Mutating an antibody Fv against Thermovibrio glutaredoxin 2

The starting design is an antibody Fv, a pair of heavy and light variable domains, with no settled placement on its target, glutaredoxin 2 from Thermovibrio.

Target sequence: MRLLFFSSARCSVCEPLKEKVKAAAEEFGVEFKELPLEQFPQEAAQRLIFSAPTVVAEEEGRELRRWSGVFSVESVREFLRRYKS

Starting design: VH: DVQLQESGPSLVKPSQTLSLTCSVTGDSIFGGAASWIRKFPGNRLEYMGYVFYGLYTLYNPSLKSRISITRDTSKNQYYLDLNSVTTEDTATYYCANIDGDYWGQGTLVTVSA VL: DIVLTQSPATLSVTPGNSVSLSCRASQSIFFSLHWYQQKSHESPRLLIKFEDDLESGIPSRFSGSGSGTDFTLSINSVETEDFGMYFCQQYLDKLRTFGGGTKLEIK

The predicted pose of the binder on its target:
Amino acid sequence: MRLLFFSSARCSVCEPLKEKVKAAAEEFGVEFKELPLEQFPQEAAQRLIFSAPTVVAEEEGRELRRWSGVFSVESVREFLRRYKS
Amino acid sequence: DVQLQESGPSLVKPSQTLSLTCSVTGDSIFGGAASWIRKFPGNRLEYMGYVFYGLYTLYNPSLKSRISITRDTSKNQYYLDLNSVTTEDTATYYCANIDGDYWGQGTLVTVSA
Amino acid sequence: DIVLTQSPATLSVTPGNSVSLSCRASQSIFFSLHWYQQKSHESPRLLIKFEDDLESGIPSRFSGSGSGTDFTLSINSVETEDFGMYFCQQYLDKLRTFGGGTKLEIK
């Protein structure tokens, strides 16, 4: 399983949120990958991603869950906890 | 707030094309994606497909030869065309956003000779 | 195609009692299940996303549980406004199929 973090240069909250989500992924031994929308438009379109920040939890190319807009890192941790349990 | 509203004919004859419009208010045209869902008599829901940003579409395989979903960004509208209808296409048709938290009111379309 | 089977087809309940509605998937969908309510003459209303995430504005008497292939929507102390149809929908595939529905009706 991996977390994909879709970010944007115009997203002021993306850098601090990215660091926290990356730390959560590392805590649970989950791969983390940042995908700036400006550099990865095809990956964003394939996953129906309209805006940053958006986090996608993915397993073998299949989406398990996403978080977009306003969300807490604790919500991401809770999902990872449930998945790893 | 985002609002969606379906419009189009309430009665269509067999073999004709069913054409519906979804009008969206309060949504960004650059974030624009919509799906079409229908509810048959007997309360079964069918996901018909979606269009994303006017470039990417997915259609239910059971409908793929008959269905077209398109977008007009200048009008903030989405369109459903369903060709060669039969009485089995009688249903209430909904447009919704991709996430499923905004739905139109639905429009009943009866296919009858 | 992922097939979702809802049971029971109809559930009769006295207001104040609690109920559970079942949705079973033909293959593992992990947590990728949404629940909708549809009352007579209304559009579907999203209740729960991704198995257990309650949508904003939905009463806390609604909850979701399960994973993989076996999912449950629970309504604690059913109110008269809760009667209607309930549908599950899978989000694992982009073709976002629905279950056949459960009708919740007054006993």
């Amino acid at each position: 399983m991996r977390l994909l973090f879709f970010s944007s240069a115009r997203c002021s909250v993306c850098e601090p949120l990215k660091e926290k989500v990356k730390a959560a992924a590392e805590e649970f031994g989950v791969e983390f990958k940042e995908l700036p929308l400006e550099q990865f438009p095809q990956e964003a379109a394939q996953r129906l991603i309209f805006s940053a920040p958006t986090v996608v939890a993915e397993e073998e190319g299949r989406e398990l869950r996403r978080w977009s807009g306003v969300f807490s890192v604790e919500s991401v941790r809770e999902f990872l906890r449930r998945y790893k349990s | 707030d985002v609002q969606l509203q379906e419009s189009g004919p309430s009665l269509v004859k067999p073999s004709q094309t069913l054409s519906l419009t979804c009008s969206v208010t309060g949504d960004s045209i650059f974030g624009g994606a919509a799906s079409w869902i229908r509810k048959f008599p007997g309360n079964r829901l069918e996901y018909m497909g979606y269009v994303f940003y006017g470039l990417y579409t997915l259609y239910n395989p059971s409908l793929k030869s008959r269905i077209s979903i398109t977008r007009d960004t200048s009008k903030n509208q989405y369109y459903l065309d369903l060709n060669s209808v039969t009485t089995e296409d009688t249903a209430t048709y909904y447009c919704a956003n991709i996430d499923g938290d905004y739905w139109g009111q639905g429009t009943l379309v009866t296919v009858s000779a | 195609d992922i097939v979702l089977t809802q049971s029971p087809a109809t559930l009769s309940v006295t207001p104040g009692n609690s109920v559970s509605l079942s949705c079973r998937a033909s293959q593992s969908i992990f947590f990728s299940l949404h629940w909708y309510q549809q009352k007579s003459h209304e559009s579907p209303r999203l209740l729960i996303k991704f198995e257990d995430d309650l949508e904003s504005g939905i009463p806390s008497r609604f909850s979701g549980s399960g994973s993989g292939t076996d999912f449950t929507l629970s309504i604690n102390s059913v109110e008269t406004e809760d009667f209607g149809m309930y549908f599950c929908q899978q989000y694992l595939d982009k073709l976002r199929t629905f279950g056949g529905g459960t009708k919740l009706e007054i006993k």

Every structure and every effect on binding here is computed rather than measured, resting on how a structure prediction model judges the interface. Residues are numbered sequentially along each chain, not by an antibody scheme.

1. Light F31M, in CDR-L1, makes the Fv more likely to bind, by the model, and becomes the current lead. A defined pose emerges, with light Met31 lying against the target's helical residues Phe79 and Arg82. A flexible, unbranched side chain may settle onto this surface more easily than a rigid ring.

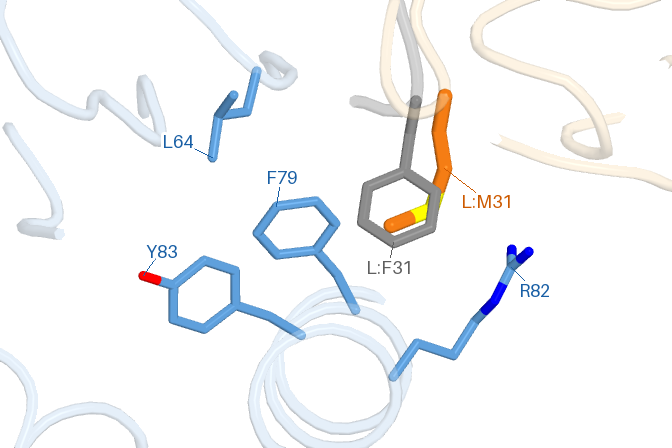
Light F31M beside target Leu64, Phe79, Arg82 and Tyr83, with the old side chain gray, the new one orange and target residues blue. Dashes in these pictures mark polar contacts in a single prediction; the text counts only contacts that most of the models share.

2. Heavy I98L, in CDR-H3, leaves the predicted chance of binding about the same, so the lead keeps isoleucine. Both isomers touch target Leu48. Leucine also reaches target Phe50, but the extra contact brings no evident benefit.

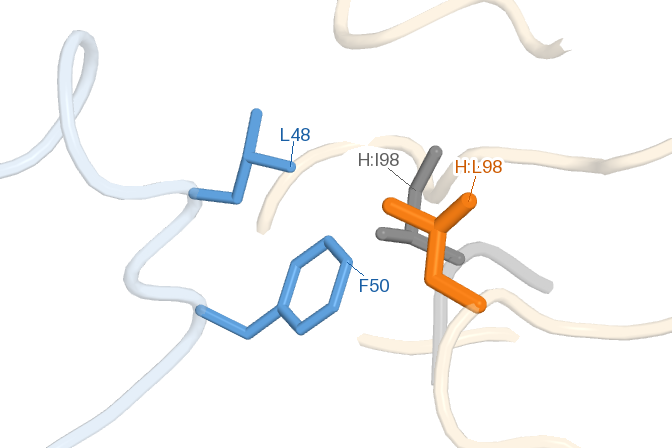
Heavy I98L with target Leu48 and Phe50.

3. With heavy Y50F, in CDR-H2, the model finds binding less likely. Heavy Tyr50 rests against target Leu48 in the lead, whereas this candidate cannot be placed reliably. Only the hydroxyl is removed, which suggests that it matters, although no hydrogen bond to the target explains why.

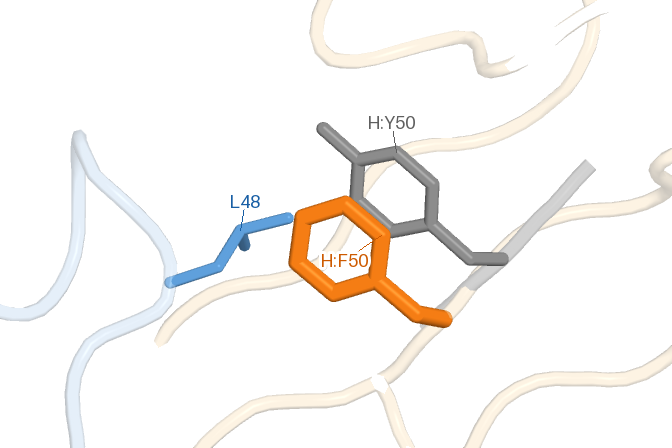
Heavy Y50F with target Leu48.

4. Heavy Y56L, also in CDR-H2, is about as likely to bind as the lead in the model and is not kept. Tyrosine contacts target Ala45, while leucine meets the neighboring Gln46. The position seems to accept either way of covering this helix.

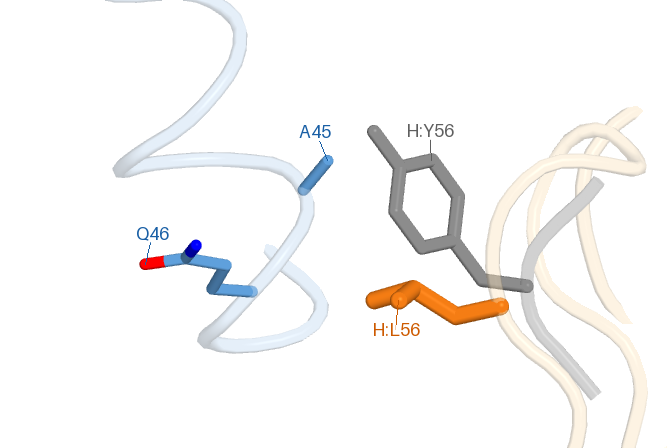
Heavy Y56L with target Ala45 and Gln46.

5. Light K94Y, in CDR-L3, lowers the predicted likelihood of binding. The lysine hydrogen-bonds to the backbone of target Gln46, and with tyrosine the pose becomes uncertain. Tyrosine can donate a hydrogen bond too, but its stiff ring probably cannot deliver the donor to the same spot.

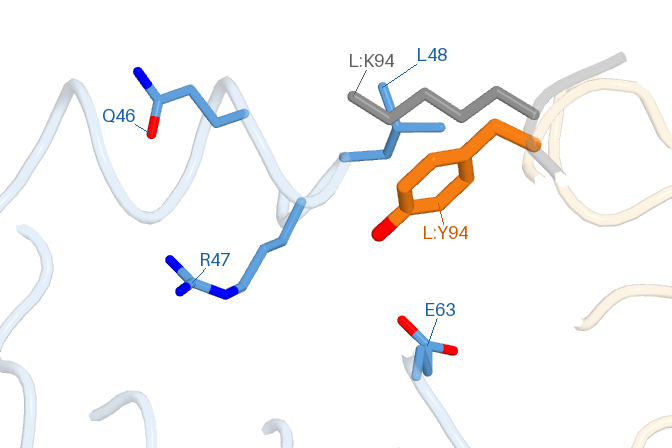
Light K94Y with target Gln46, Arg47, Leu48 and Glu63.

6. Heavy I98A is far less likely to bind, by the model. Alanine lacks the carbons with which isoleucine meets target Leu48, and no dependable pose remains. Since leucine serves about as well as isoleucine, the position appears to need hydrophobic bulk more than a particular branching pattern.

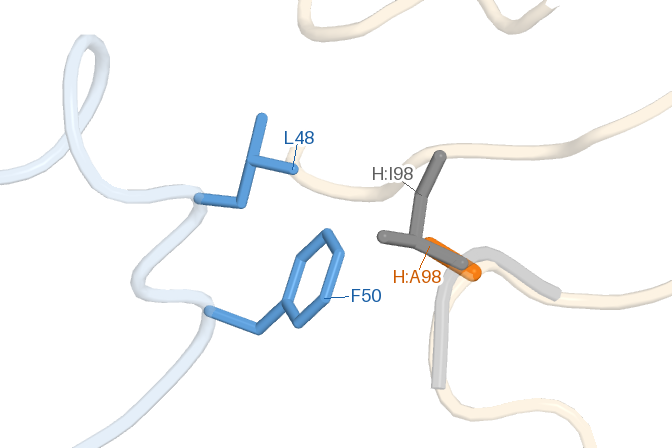
Heavy I98A laid onto the earlier design's pose, with target Leu48 and Phe50.

7. For light M31W, binding is predicted to be less likely. Methionine's fit against target Phe79 and Arg82 gives way to an unresolved placement. Phenylalanine and tryptophan both leave the pose unsettled, strengthening the inference that this site prefers a slender, flexible side chain.

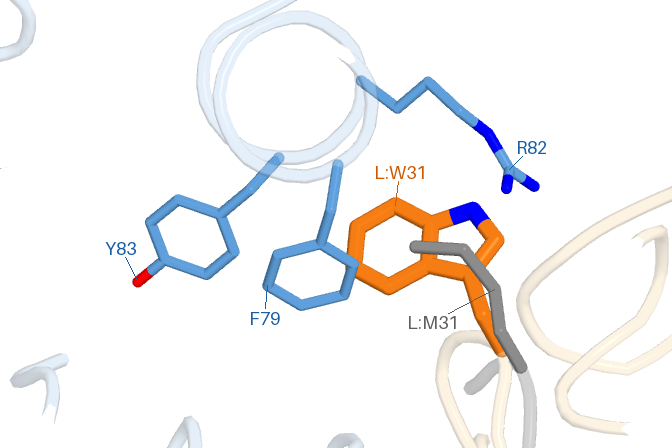
Light M31W with target Phe79, Arg82 and Tyr83.

8. Heavy G31F, in CDR-H1, makes binding far less likely in the model. The glycine has no persistent target contact, yet the candidate loses its defined pose. The contacts do not explain this; the ring may crowd the interface or alter the loop.

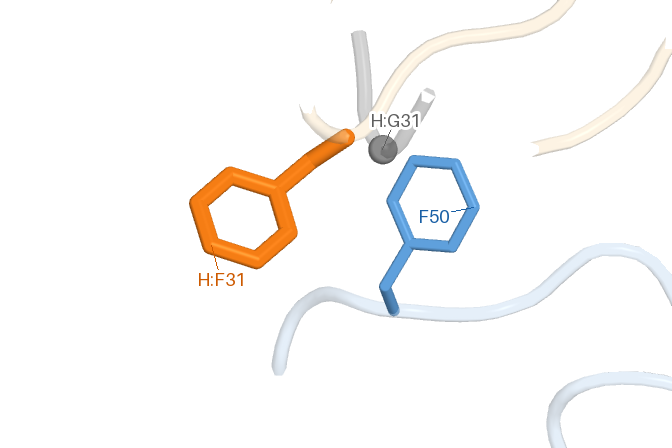
Heavy G31F with target Phe50.

9. The pair heavy G31F/light L92K is also far less likely to bind than the lead, by the model. Light Leu92, in CDR-L3, lies against target Arg62, so lysine there could bring like charges together. The pose is again uncertain, but heavy G31F does that alone, and the lysine's share cannot be separated.

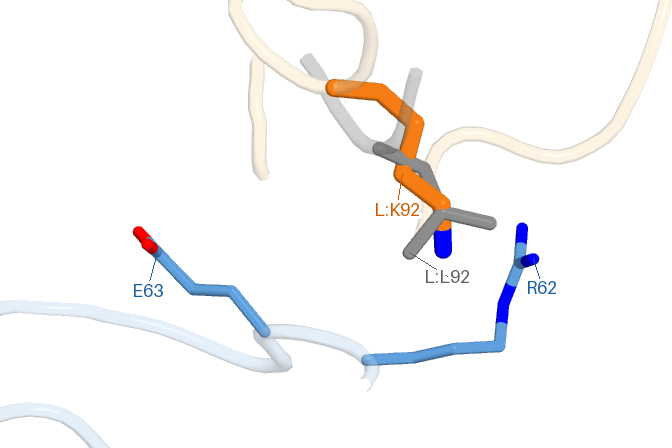
Light L92K with target Arg62 and Glu63.

10. Heavy Y50M reduces the computed chance of binding, and the lead still carries only light F31M. Replacing the tyrosine that meets target Leu48 leaves no clear placement. Neither methionine nor phenylalanine substitutes for it, so hydrophobicity alone seems insufficient.

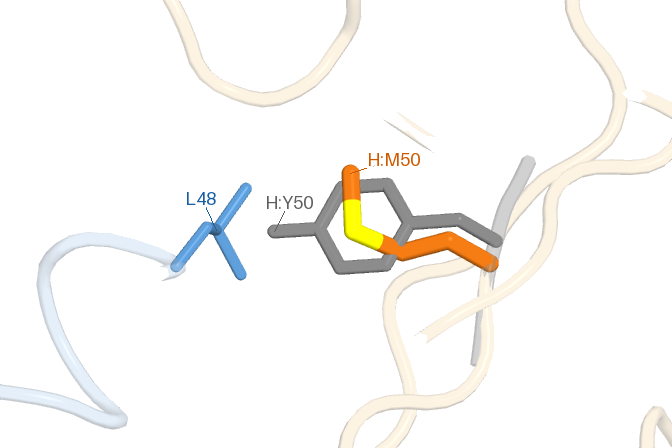
Heavy Y50M with target Leu48.

11. Light Y91S, in CDR-L3, is more likely to bind according to the model and is carried forward. Both side chains only graze target Glu63, and the contact changes lie elsewhere. Light Ser32 gains a hydrogen bond to the backbone of target Glu63, and light Phe30 meets target Arg82, while light Asp52 loses its salt bridge to that arginine. Removing the ring may let the neighboring CDR-L1 sit differently.

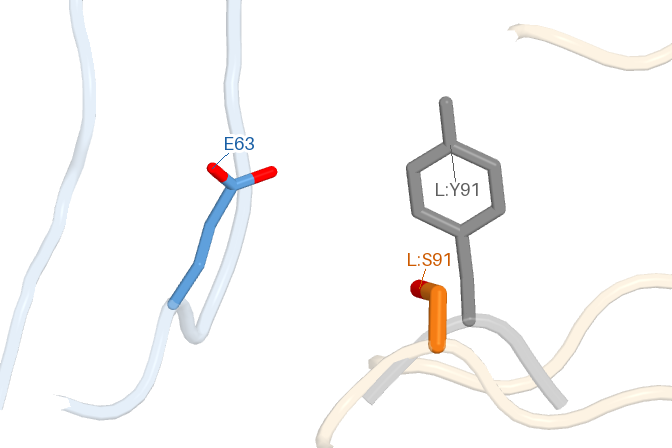
Light Y91S with target Glu63.

12. Light S32N, in CDR-L1, raises the predicted likelihood of binding and joins the lead. Like serine, asparagine hydrogen-bonds to the backbone of target Glu63 and Leu64, but its neighbors rearrange. Light Phe30 leaves target Phe79, Arg82 and Tyr83 for Arg62. Light Met31 gains a contact with target Arg65 and a backbone-to-backbone hydrogen bond with target Leu64. The longer amide side chain plausibly holds the loop where it can pair with the target strand.

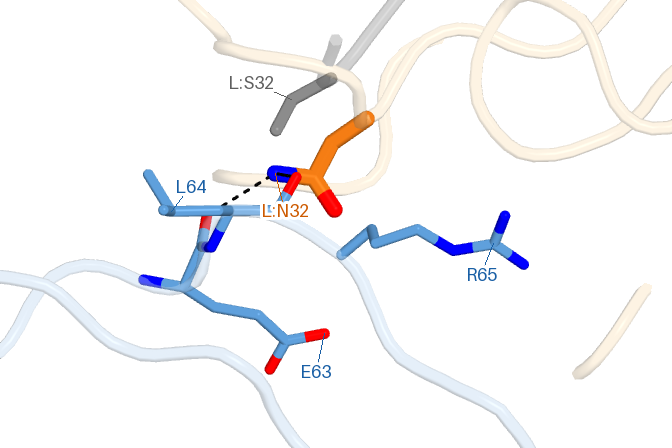
Light S32N with target Glu63, Leu64 and Arg65.

13. With heavy G31L/A33I, both in CDR-H1, the model calls binding more likely, and both mutations are kept. Heavy Ile33 reaches target Leu48, where alanine made no lasting contact, while heavy position 31 has none before or after. The added hydrophobic contact is a reasonable explanation, but neither mutation is tested alone. Leucine is at least accommodated at heavy 31 in this setting, so glycine is not essential there.

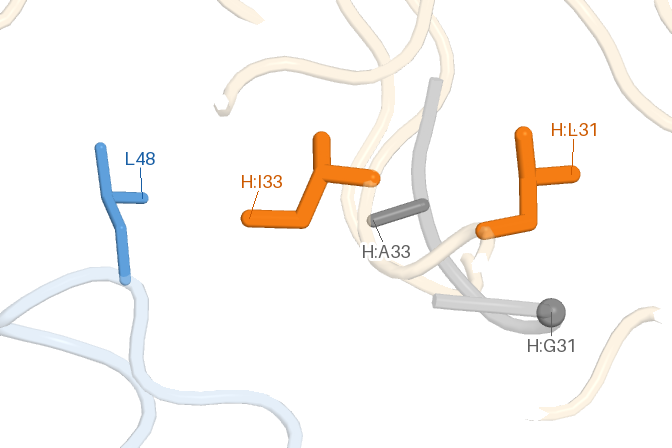
Heavy G31L/A33I with target Leu48.

14. Heavy L58G, in CDR-H2, is predicted to be more likely to bind and becomes the current lead. Neither residue steadily touches the target. However, heavy Phe52 and Ile98 pick up contacts with target Leu48 that the preceding lead lacks, and light Lys94 now lies against target Gln46. The effect looks indirect, perhaps because removing the side chain or freeing the backbone lets nearby loops close in.

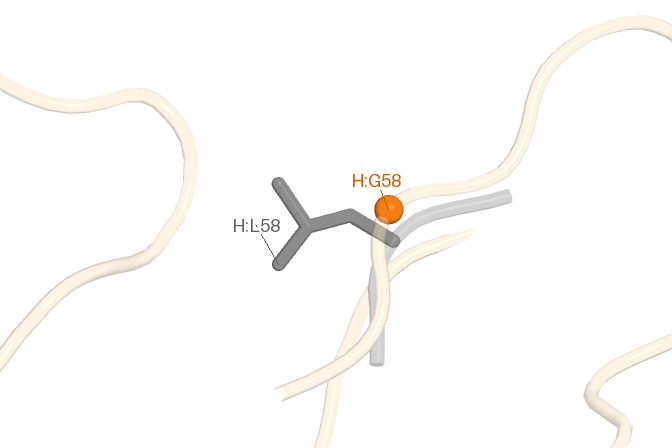
Heavy L58G, with no target residue near enough to be drawn.

15. Heavy F30V/I33L, in CDR-H1, makes no appreciable difference to the modelled chance of binding, and the lead stands. Valine gives up heavy Phe30's glancing touch on target Phe50. Heavy Leu33 keeps the contact with target Leu48 but drops the one with Phe50, which Ile33 makes by this stage. Those two contacts with target Phe50 appear dispensable, although the mutations could offset each other.

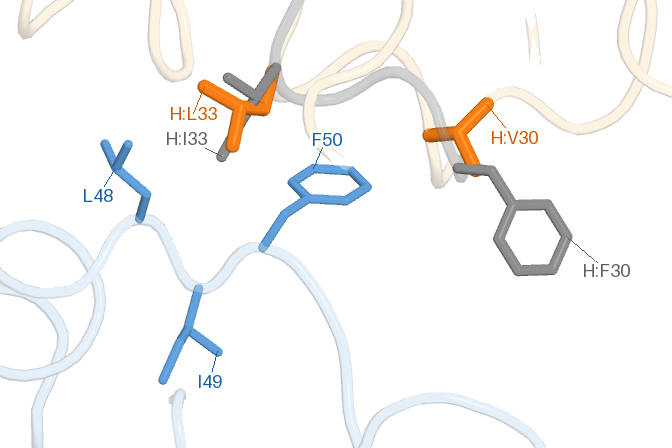
Heavy F30V/I33L with target Leu48, Ile49 and Phe50.

The best design is candidate 14, which carries light F31M/S32N/Y91S and heavy G31L/A33I/L58G. By the model, it is far more likely to bind than the starting Fv, and its interface is predicted with confidence.

Final design: VH: DVQLQESGPSLVKPSQTLSLTCSVTGDSIFLGIASWIRKFPGNRLEYMGYVFYGLYTGYNPSLKSRISITRDTSKNQYYLDLNSVTTEDTATYYCANIDGDYWGQGTLVTVSA VL: DIVLTQSPATLSVTPGNSVSLSCRASQSIFMNLHWYQQKSHESPRLLIKFEDDLESGIPSRFSGSGSGTDFTLSINSVETEDFGMYFCQQSLDKLRTFGGGTKLEIK

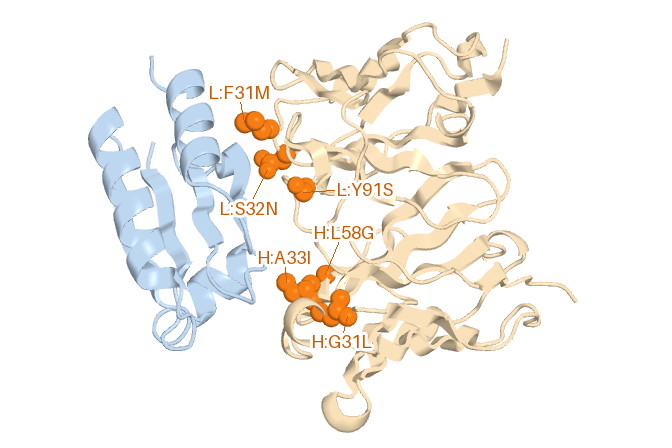
The final complex, with the target pale blue, the binder pale orange and side chains that differ from the start as orange spheres.

The predictions favor a binder that engages two regions of this target. One is the hydrophobic loop of Leu48, Ile49 and Phe50, with the helix just before it. Heavy Ile33, Tyr50, Phe52 and Ile98 gather around target Leu48, and heavy Tyr56 covers target Ala45. Heavy Tyr53 and light Lys94 hydrogen-bond to the target backbone at Phe50 and Gln46, respectively. The preferred side chains are isoleucine or leucine at heavy 98 and probably at heavy 33, tyrosine at heavy 50 and lysine at light 94, while heavy 56 takes tyrosine or leucine.

The other region is the target strand from Arg62 to Arg66 and the helix bearing Phe79, Arg82 and Tyr83. Here the model favors flexible methionine at light 31 and asparagine at light 32, which bonds to the strand's backbone. Light Phe30 and Phe50 lie along that strand. Light Glu51 and Asp53 form salt bridges with target Arg82 and Arg65, respectively, and the backbone of light Gly66 bonds to target Arg82, though none of these supporting positions is tested by mutation.

Small residues are favored at light 91 and heavy 58, apparently because they help other residues seat. The changes to avoid, by these predictions, are aromatic rings at light 31, light 94 or heavy 31, trimming heavy 98 to alanine, and trading heavy Tyr50 for a purely hydrophobic side chain.